Our target was a DUF2383 domain-containing protein from Flavobacteriaceae. The site on it was a largely acidic stretch of helix with a few hydrophobic side chains, together with the neighbouring loops.

The target sequence was: METFSEEAEIKLNELIEKAIDAEKGFIKASIHVDNPKLKTFFNEKVIERNGYITELRDLLLTQGLDLEDDDDGRLSGILNRVWIDTKALFSLDSDESILEQVREGEKEAIKDYDEILNNHELNPDLRAMLLKQRDAIQASSNKIDYLEHID

The starting binder, an antibody Fv, was: VH: QVQLVQSGGGVVQPRRSLRLSCAASGFTFSKDLMHWVRQAPGKGLEWVAVIGRLESIKYYADSVKGRFTVSRDNSKNTLYLQMNSLRAEDTSVYYCARNPRPKRRRGSRLGILDTWGQGTLVTVSS VL: QPVLTQPPSASGSPGQRVTISCSGSSSNIGRNYVNWYQQLPGTAPKLLIYSNNKRPSGVPDRFSGSKSGTSASLAISGLQSEDEAVYYCAAFDSSLNGHVVFGGGTKLTVL

All structures and effects here came from computation, and none from experiment. I'll mark binder residues HC for heavy chain or LC for light chain, numbered sequentially along each, and unmarked residues belong to the target.

We began with LC F92R, in CDR-L3, and the call for predicted binding was flat. The phenylalanine had rested against Thr62, Gln63 and Gly64. The arginine stayed against Gln63 and hydrogen-bonded to the backbone of Thr62 and Gln63, while HC Leu110 lost Thr62. Polar gains may have offset lost packing, and the starting design remained the running best.

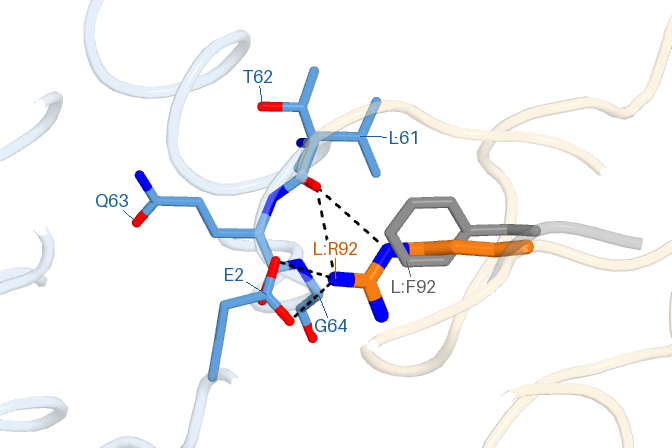
LC F92R is shown with target Glu2 and Leu61 to Gly64, with the old side chain gray, the new one orange and target residues blue. Throughout, dashed lines are the polar contacts of just the one model drawn; the discussion ignores those that don't recur across predictions.

Carrying HC R53K and LC S95L, the modelled complex appeared far less stable than the running best. HC Arg53, in CDR-H2, had lain against Thr54 and held Asp58 through a salt bridge and a backbone hydrogen bond, whereas LC Ser95 only grazed Met1. The mutant could not be placed reliably. Lysine keeps the charge but lacks arginine's broad guanidinium group, which may have mattered, though neither change was tested alone.

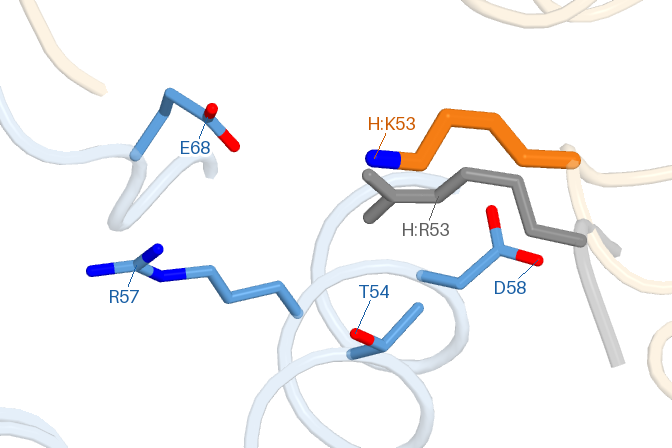
HC R53K is shown with target Thr54, Arg57, Asp58 and Glu68.

The mutant with HC Y59F and LC G98R was predicted to be strongly affinity-lowering. HC Tyr59 had touched Thr62 and hydrogen-bonded to Asp125, and LC Gly98 had bonded backbone to backbone with Thr62. No trustworthy pose emerged. Phenylalanine lacks the hydroxyl for hydrogen bonding, and arginine may have crowded the close approach that glycine allowed.

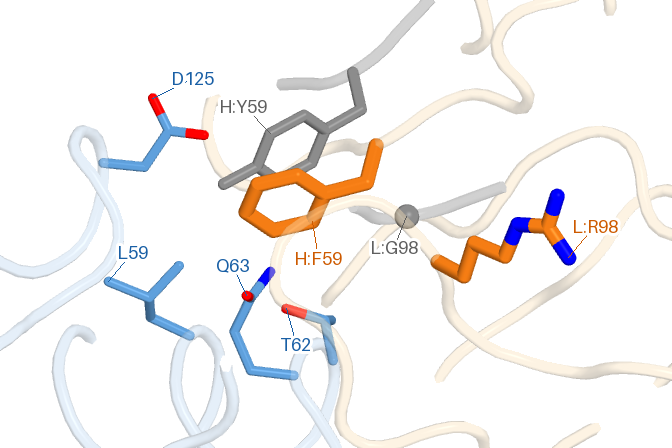
HC Y59F and LC G98R are shown with target Leu59, Thr62, Gln63 and Asp125.

Set against the running best, HC D32Y with HC S108N was computed to be better. HC position 32, in CDR-H1, had no lasting target contact either way. In CDR-H3, the serine had merely brushed Leu61, but the asparagine settled against it and hydrogen-bonded to the backbone of Leu61 and Leu65. HC Pro102 also gained Leu67. An amide suits exposed backbone, which could explain the gain, although the changes were not separated. Both were carried forward.

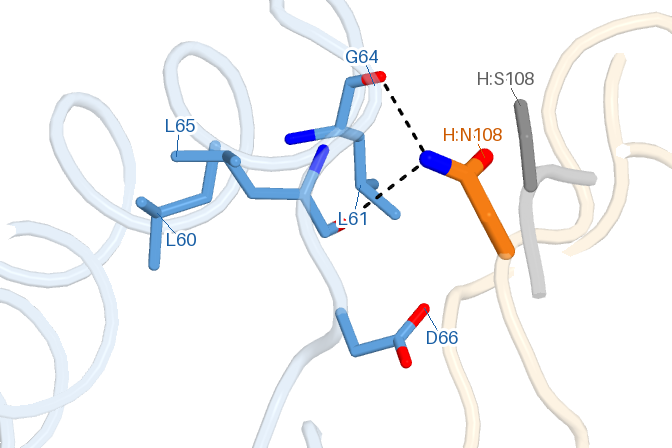
HC S108N is shown with target Leu61, Gly64, Leu65 and Asp66.

With HC Y59L and LC F92L made, binding was expected to be poorer. HC Leu59 kept the tyrosine's contact with Thr62 but could not supply its hydrogen bonds to Gln63 and Asp125. LC Leu92 hardly reached the target, where the ring had covered Thr62 to Gly64. Either loss could have contributed.

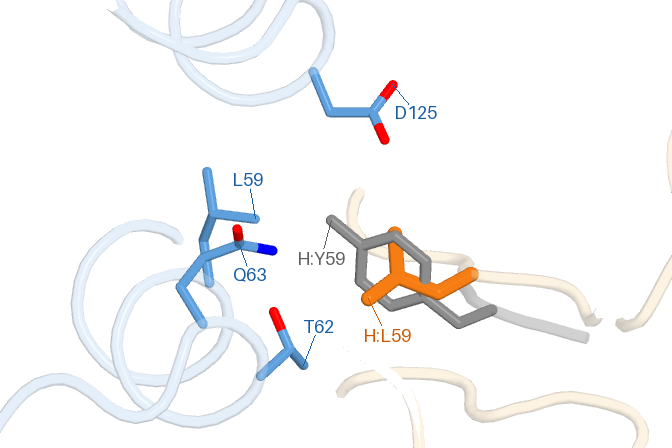
HC Y59L is shown with target Leu59, Thr62, Gln63 and Asp125.

For HC R104K with LC G98S, the call was that predicted binding went down. HC Arg104 had lain along the acidic run of Glu68, Asp69 and Asp70, and the lysine found no stable partner. LC Ser98 lost the glycine's backbone bond to Thr62. The whole pose shifted too, so I can't pin the result on either change.

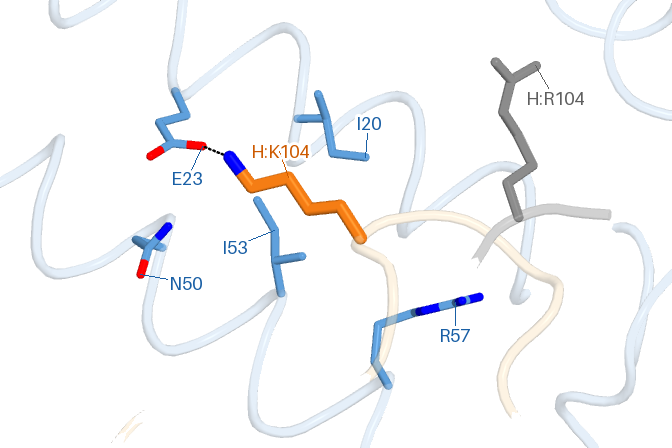
HC R104K is shown with the old binder laid onto the new pose, alongside target Ile20, Glu23, Asn50, Ile53 and Arg57.

Carrying HC L33W and HC R101E, the predicted complex looked far less stable than the running best. The tryptophan, in CDR-H1, kept the leucine's contacts with Asp58 and Leu61 and added a hydrogen bond to Asp58. But HC Arg101's salt bridge to Asp71 vanished, and CDR-H2 lost contacts with Glu55, Asp125 and Met129. Plausibly the acidic loop repelled the glutamate, or the bulky tryptophan disturbed its neighbours.

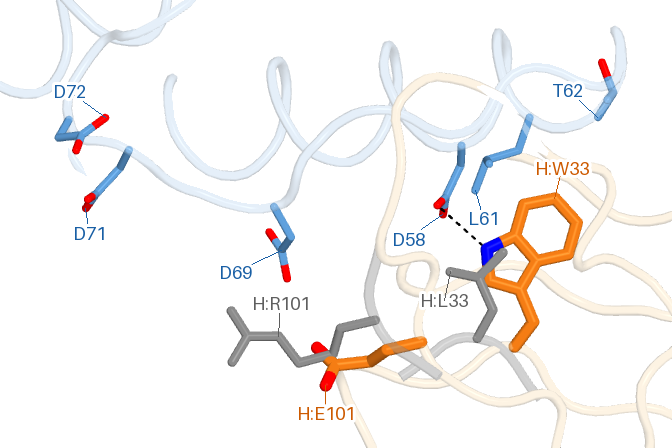
HC L33W and HC R101E are shown with target Asp58, Leu61, Asp69 and Asp71.

The mutant HC I57L was predicted to be sharply affinity-lowering. This CDR-H2 isoleucine had nestled against Leu59, Thr62 and Met129. Leucine kept Leu59 but traded the others for Asp58, and HC Arg104 lost Asp69. The two side chains are isomers, so the lesson seems to be about shape: branching close to the backbone apparently suited this hydrophobic patch.

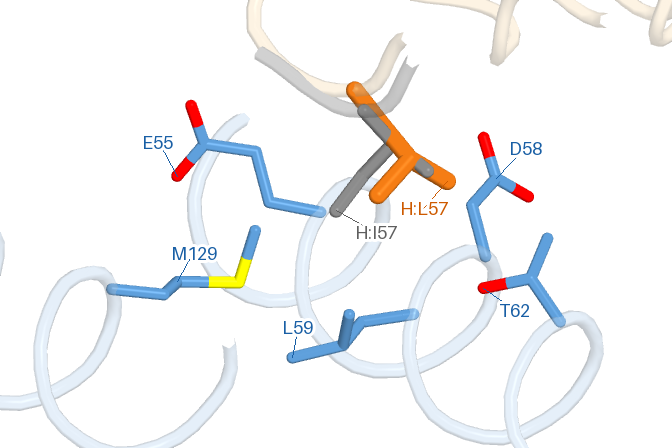
HC I57L is shown with target Asp58, Leu59, Thr62 and Met129.

Compared with the running best, LC F92T with LC G98S came out worse in the prediction. The threonine gave up the ring's packing on Thr62 to Gly64. The serine hydrogen-bonded to the backbone of Thr62 and Gly64, but the pose moved, and CDR-H3 lost contacts with Leu67 and Asp69. The new bonds apparently did not repay those losses.

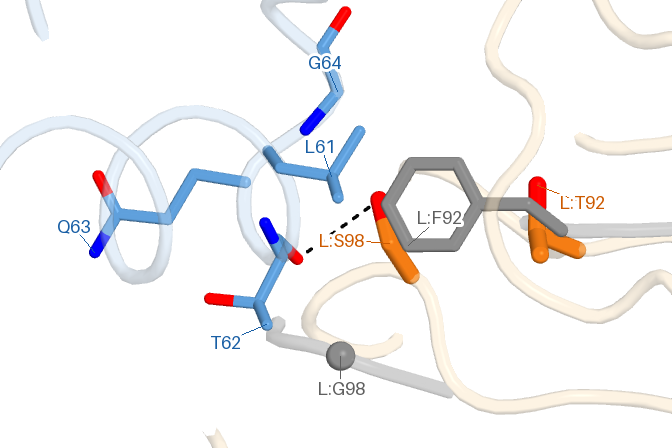
LC G98S and LC F92T are shown with target Leu61 to Gly64.

With HC I57N and HC N108E made, binding was expected to be much poorer. No reliable pose was found, so we can only reason from the old contacts. One change put a polar amide where isoleucine had met Leu59 and Met129. The other replaced an amide bonded to the target backbone with a carboxylate, which cannot donate hydrogen bonds.

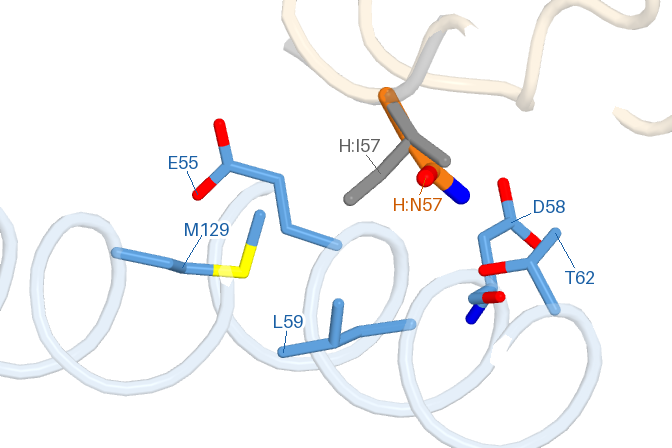
HC I57N is shown with the mutant laid onto the earlier design's pose, alongside target Leu59, Thr62 and Met129.

Then LC F92R returned, now on the running best with HC Tyr32 and HC Asn108, and the call for predicted binding was up. In place of the ring's packing, the arginine formed a salt bridge with Glu2 and a hydrogen bond to the Thr62 backbone. HC Arg53 also gained a salt bridge to Glu68, and LC Asn97 a hydrogen bond to Asp125. The earlier, neutral attempt had lacked the Glu2 bridge, suggesting that the value of this change depended on its background. It was carried forward.

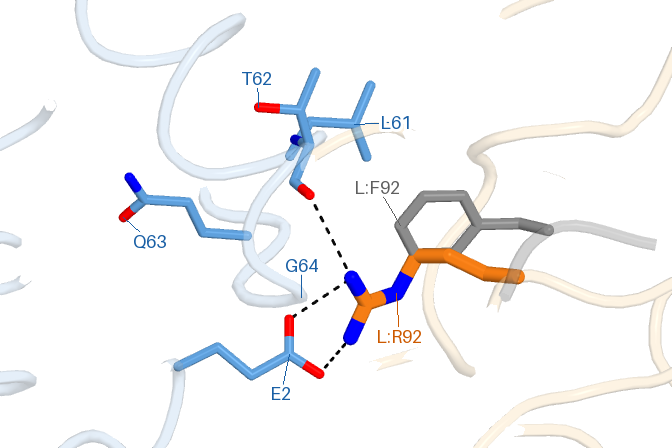
LC F92R is shown with target Glu2, Thr62, Gln63 and Gly64.

Carrying HC S56T and LC S94Y, the modelled complex appeared less stable than the running best. The threonine preserved the serine's hydrogen bond to Glu55 and added packing there, while LC position 94 only skimmed the target before and after. Those local contacts don't explain the drop. Losses elsewhere might, including HC Arg53's bridge to Glu68.

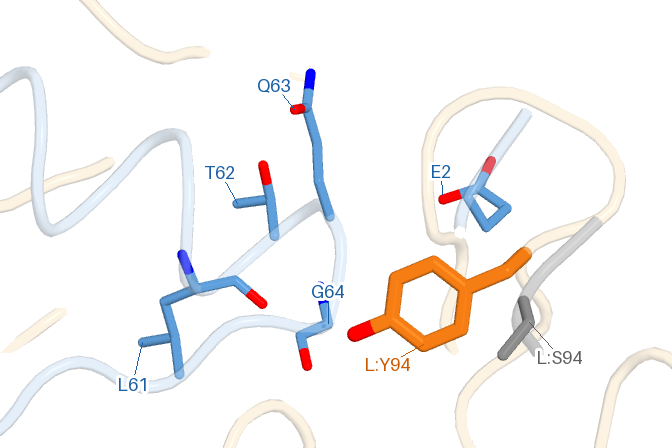
LC S94Y is shown with target Glu2, Gln63 and Gly64.

The mutant with HC I57F and HC G107L was predicted to lower affinity greatly. HC Ile57 had sat against Leu59 and Met129, and HC Gly107 had just reached Asp66. The new complex had no dependable pose. The ring may have been too large for the patch, or CDR-H3 may have needed glycine's flexibility.

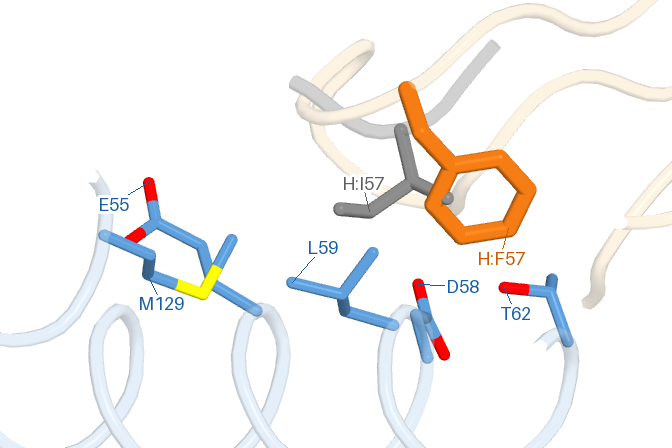
HC I57F is shown with target Asp58, Leu59, Thr62 and Met129.

Against the running best, HC I57L with HC R101Q was computed to be far worse. Once again the leucine lost Met129 and leaned onto Asp58. The neutral glutamine could not replace HC Arg101's salt bridge, which in this background went to Glu68. Since HC I57L had been very costly alone, the glutamine's share remained unclear.

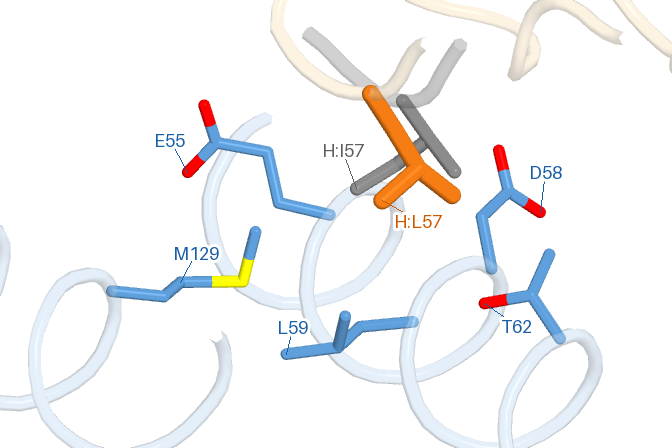
HC I57L is shown with target Glu55, Asp58, Leu59, Thr62 and Met129.

With LC G98S made on its own, binding was expected to be far poorer. The serine touched Thr62 and hydrogen-bonded to its backbone, but the glycine's backbone-to-backbone pairing was gone and the binder shifted. HC Arg53 lost Glu68, HC Asn108 lost its bond to Leu61, and LC Asn97 lost Asp125. Every mutant with this serine changed pose, which suggests that even a small side chain was hard to accommodate.

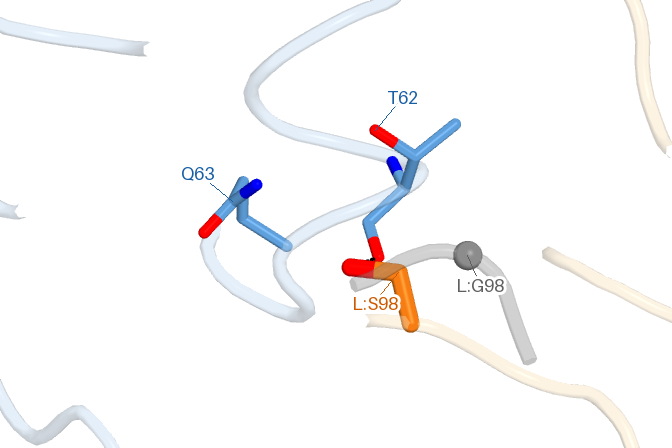
LC G98S is shown with target Thr62 and Gln63.

For HC E55G with HC R105Q, the call was that predicted binding went up. HC position 55 made no persistent contact in either form, and the glutamine only grazed Glu68, where the arginine had packed. Nearby, though, HC Lys103 gained a backbone hydrogen bond to Asp66, and HC Arg104 came to rest on that residue, while the light chain gave up hydrogen bonds from LC Arg92 and LC Asn97. Removing a negative charge near an acidic target may have helped, as may a resettling of CDR-H3. Both changes were kept.

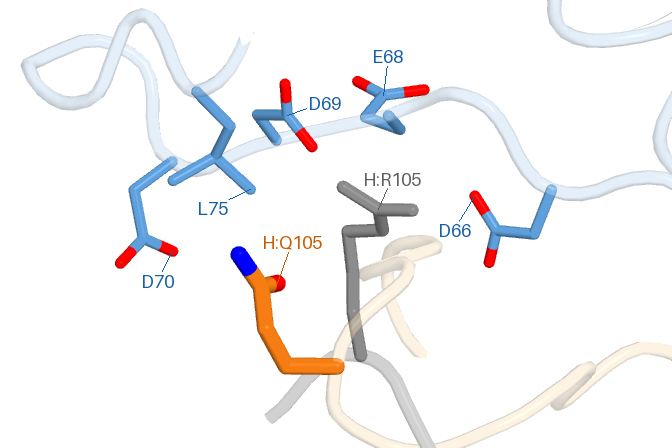
HC R105Q is shown with target Asp66, Glu68, Asp69 and Asp70.

The overall best therefore carried HC D32Y, HC E55G, HC R105Q, HC S108N and LC F92R. It was predicted to bind far better than the starting design, with a confidently modelled interface.

Its sequence was: VH: QVQLVQSGGGVVQPRRSLRLSCAASGFTFSKYLMHWVRQAPGKGLEWVAVIGRLGSIKYYADSVKGRFTVSRDNSKNTLYLQMNSLRAEDTSVYYCARNPRPKRQRGNRLGILDTWGQGTLVTVSS VL: QPVLTQPPSASGSPGQRVTISCSGSSSNIGRNYVNWYQQLPGTAPKLLIYSNNKRPSGVPDRFSGSKSGTSASLAISGLQSEDEAVYYCAARDSSLNGHVVFGGGTKLTVL

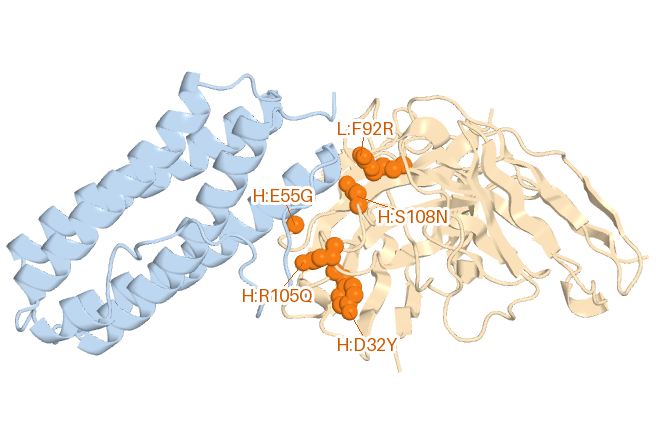
The whole final complex is shown with the target pale blue, the binder pale orange and the side chains that differ from the start as orange spheres.

So what did this target want from a binder? Along the helix, the predictions favored isoleucine at HC 57 against Leu59 and Met129, flanked by HC Arg53 bridging to Asp58 and HC Tyr59 bonding to Asp125. At the helix's end, they favored backbone recognition, through an amide at HC 108 and a glycine at LC 98. For the acidic loops, they favored well-placed positive charges: HC Lys103 at Asp70, HC Arg104 at Asp69 and, in a suitable background, LC Arg92 at Glu2. Placement seemed to matter, since HC Arg105 could be given up.

The clearest things to avoid, each shown by a single change, were reshaping HC Ile57 and adding a side chain at LC Gly98. Paired changes argued more tentatively against replacing HC Arg53, HC Tyr59, HC Arg101 or HC Arg104, or shrinking the side chain at LC 92. On this surface, even swaps that looked conservative were often predicted to be costly.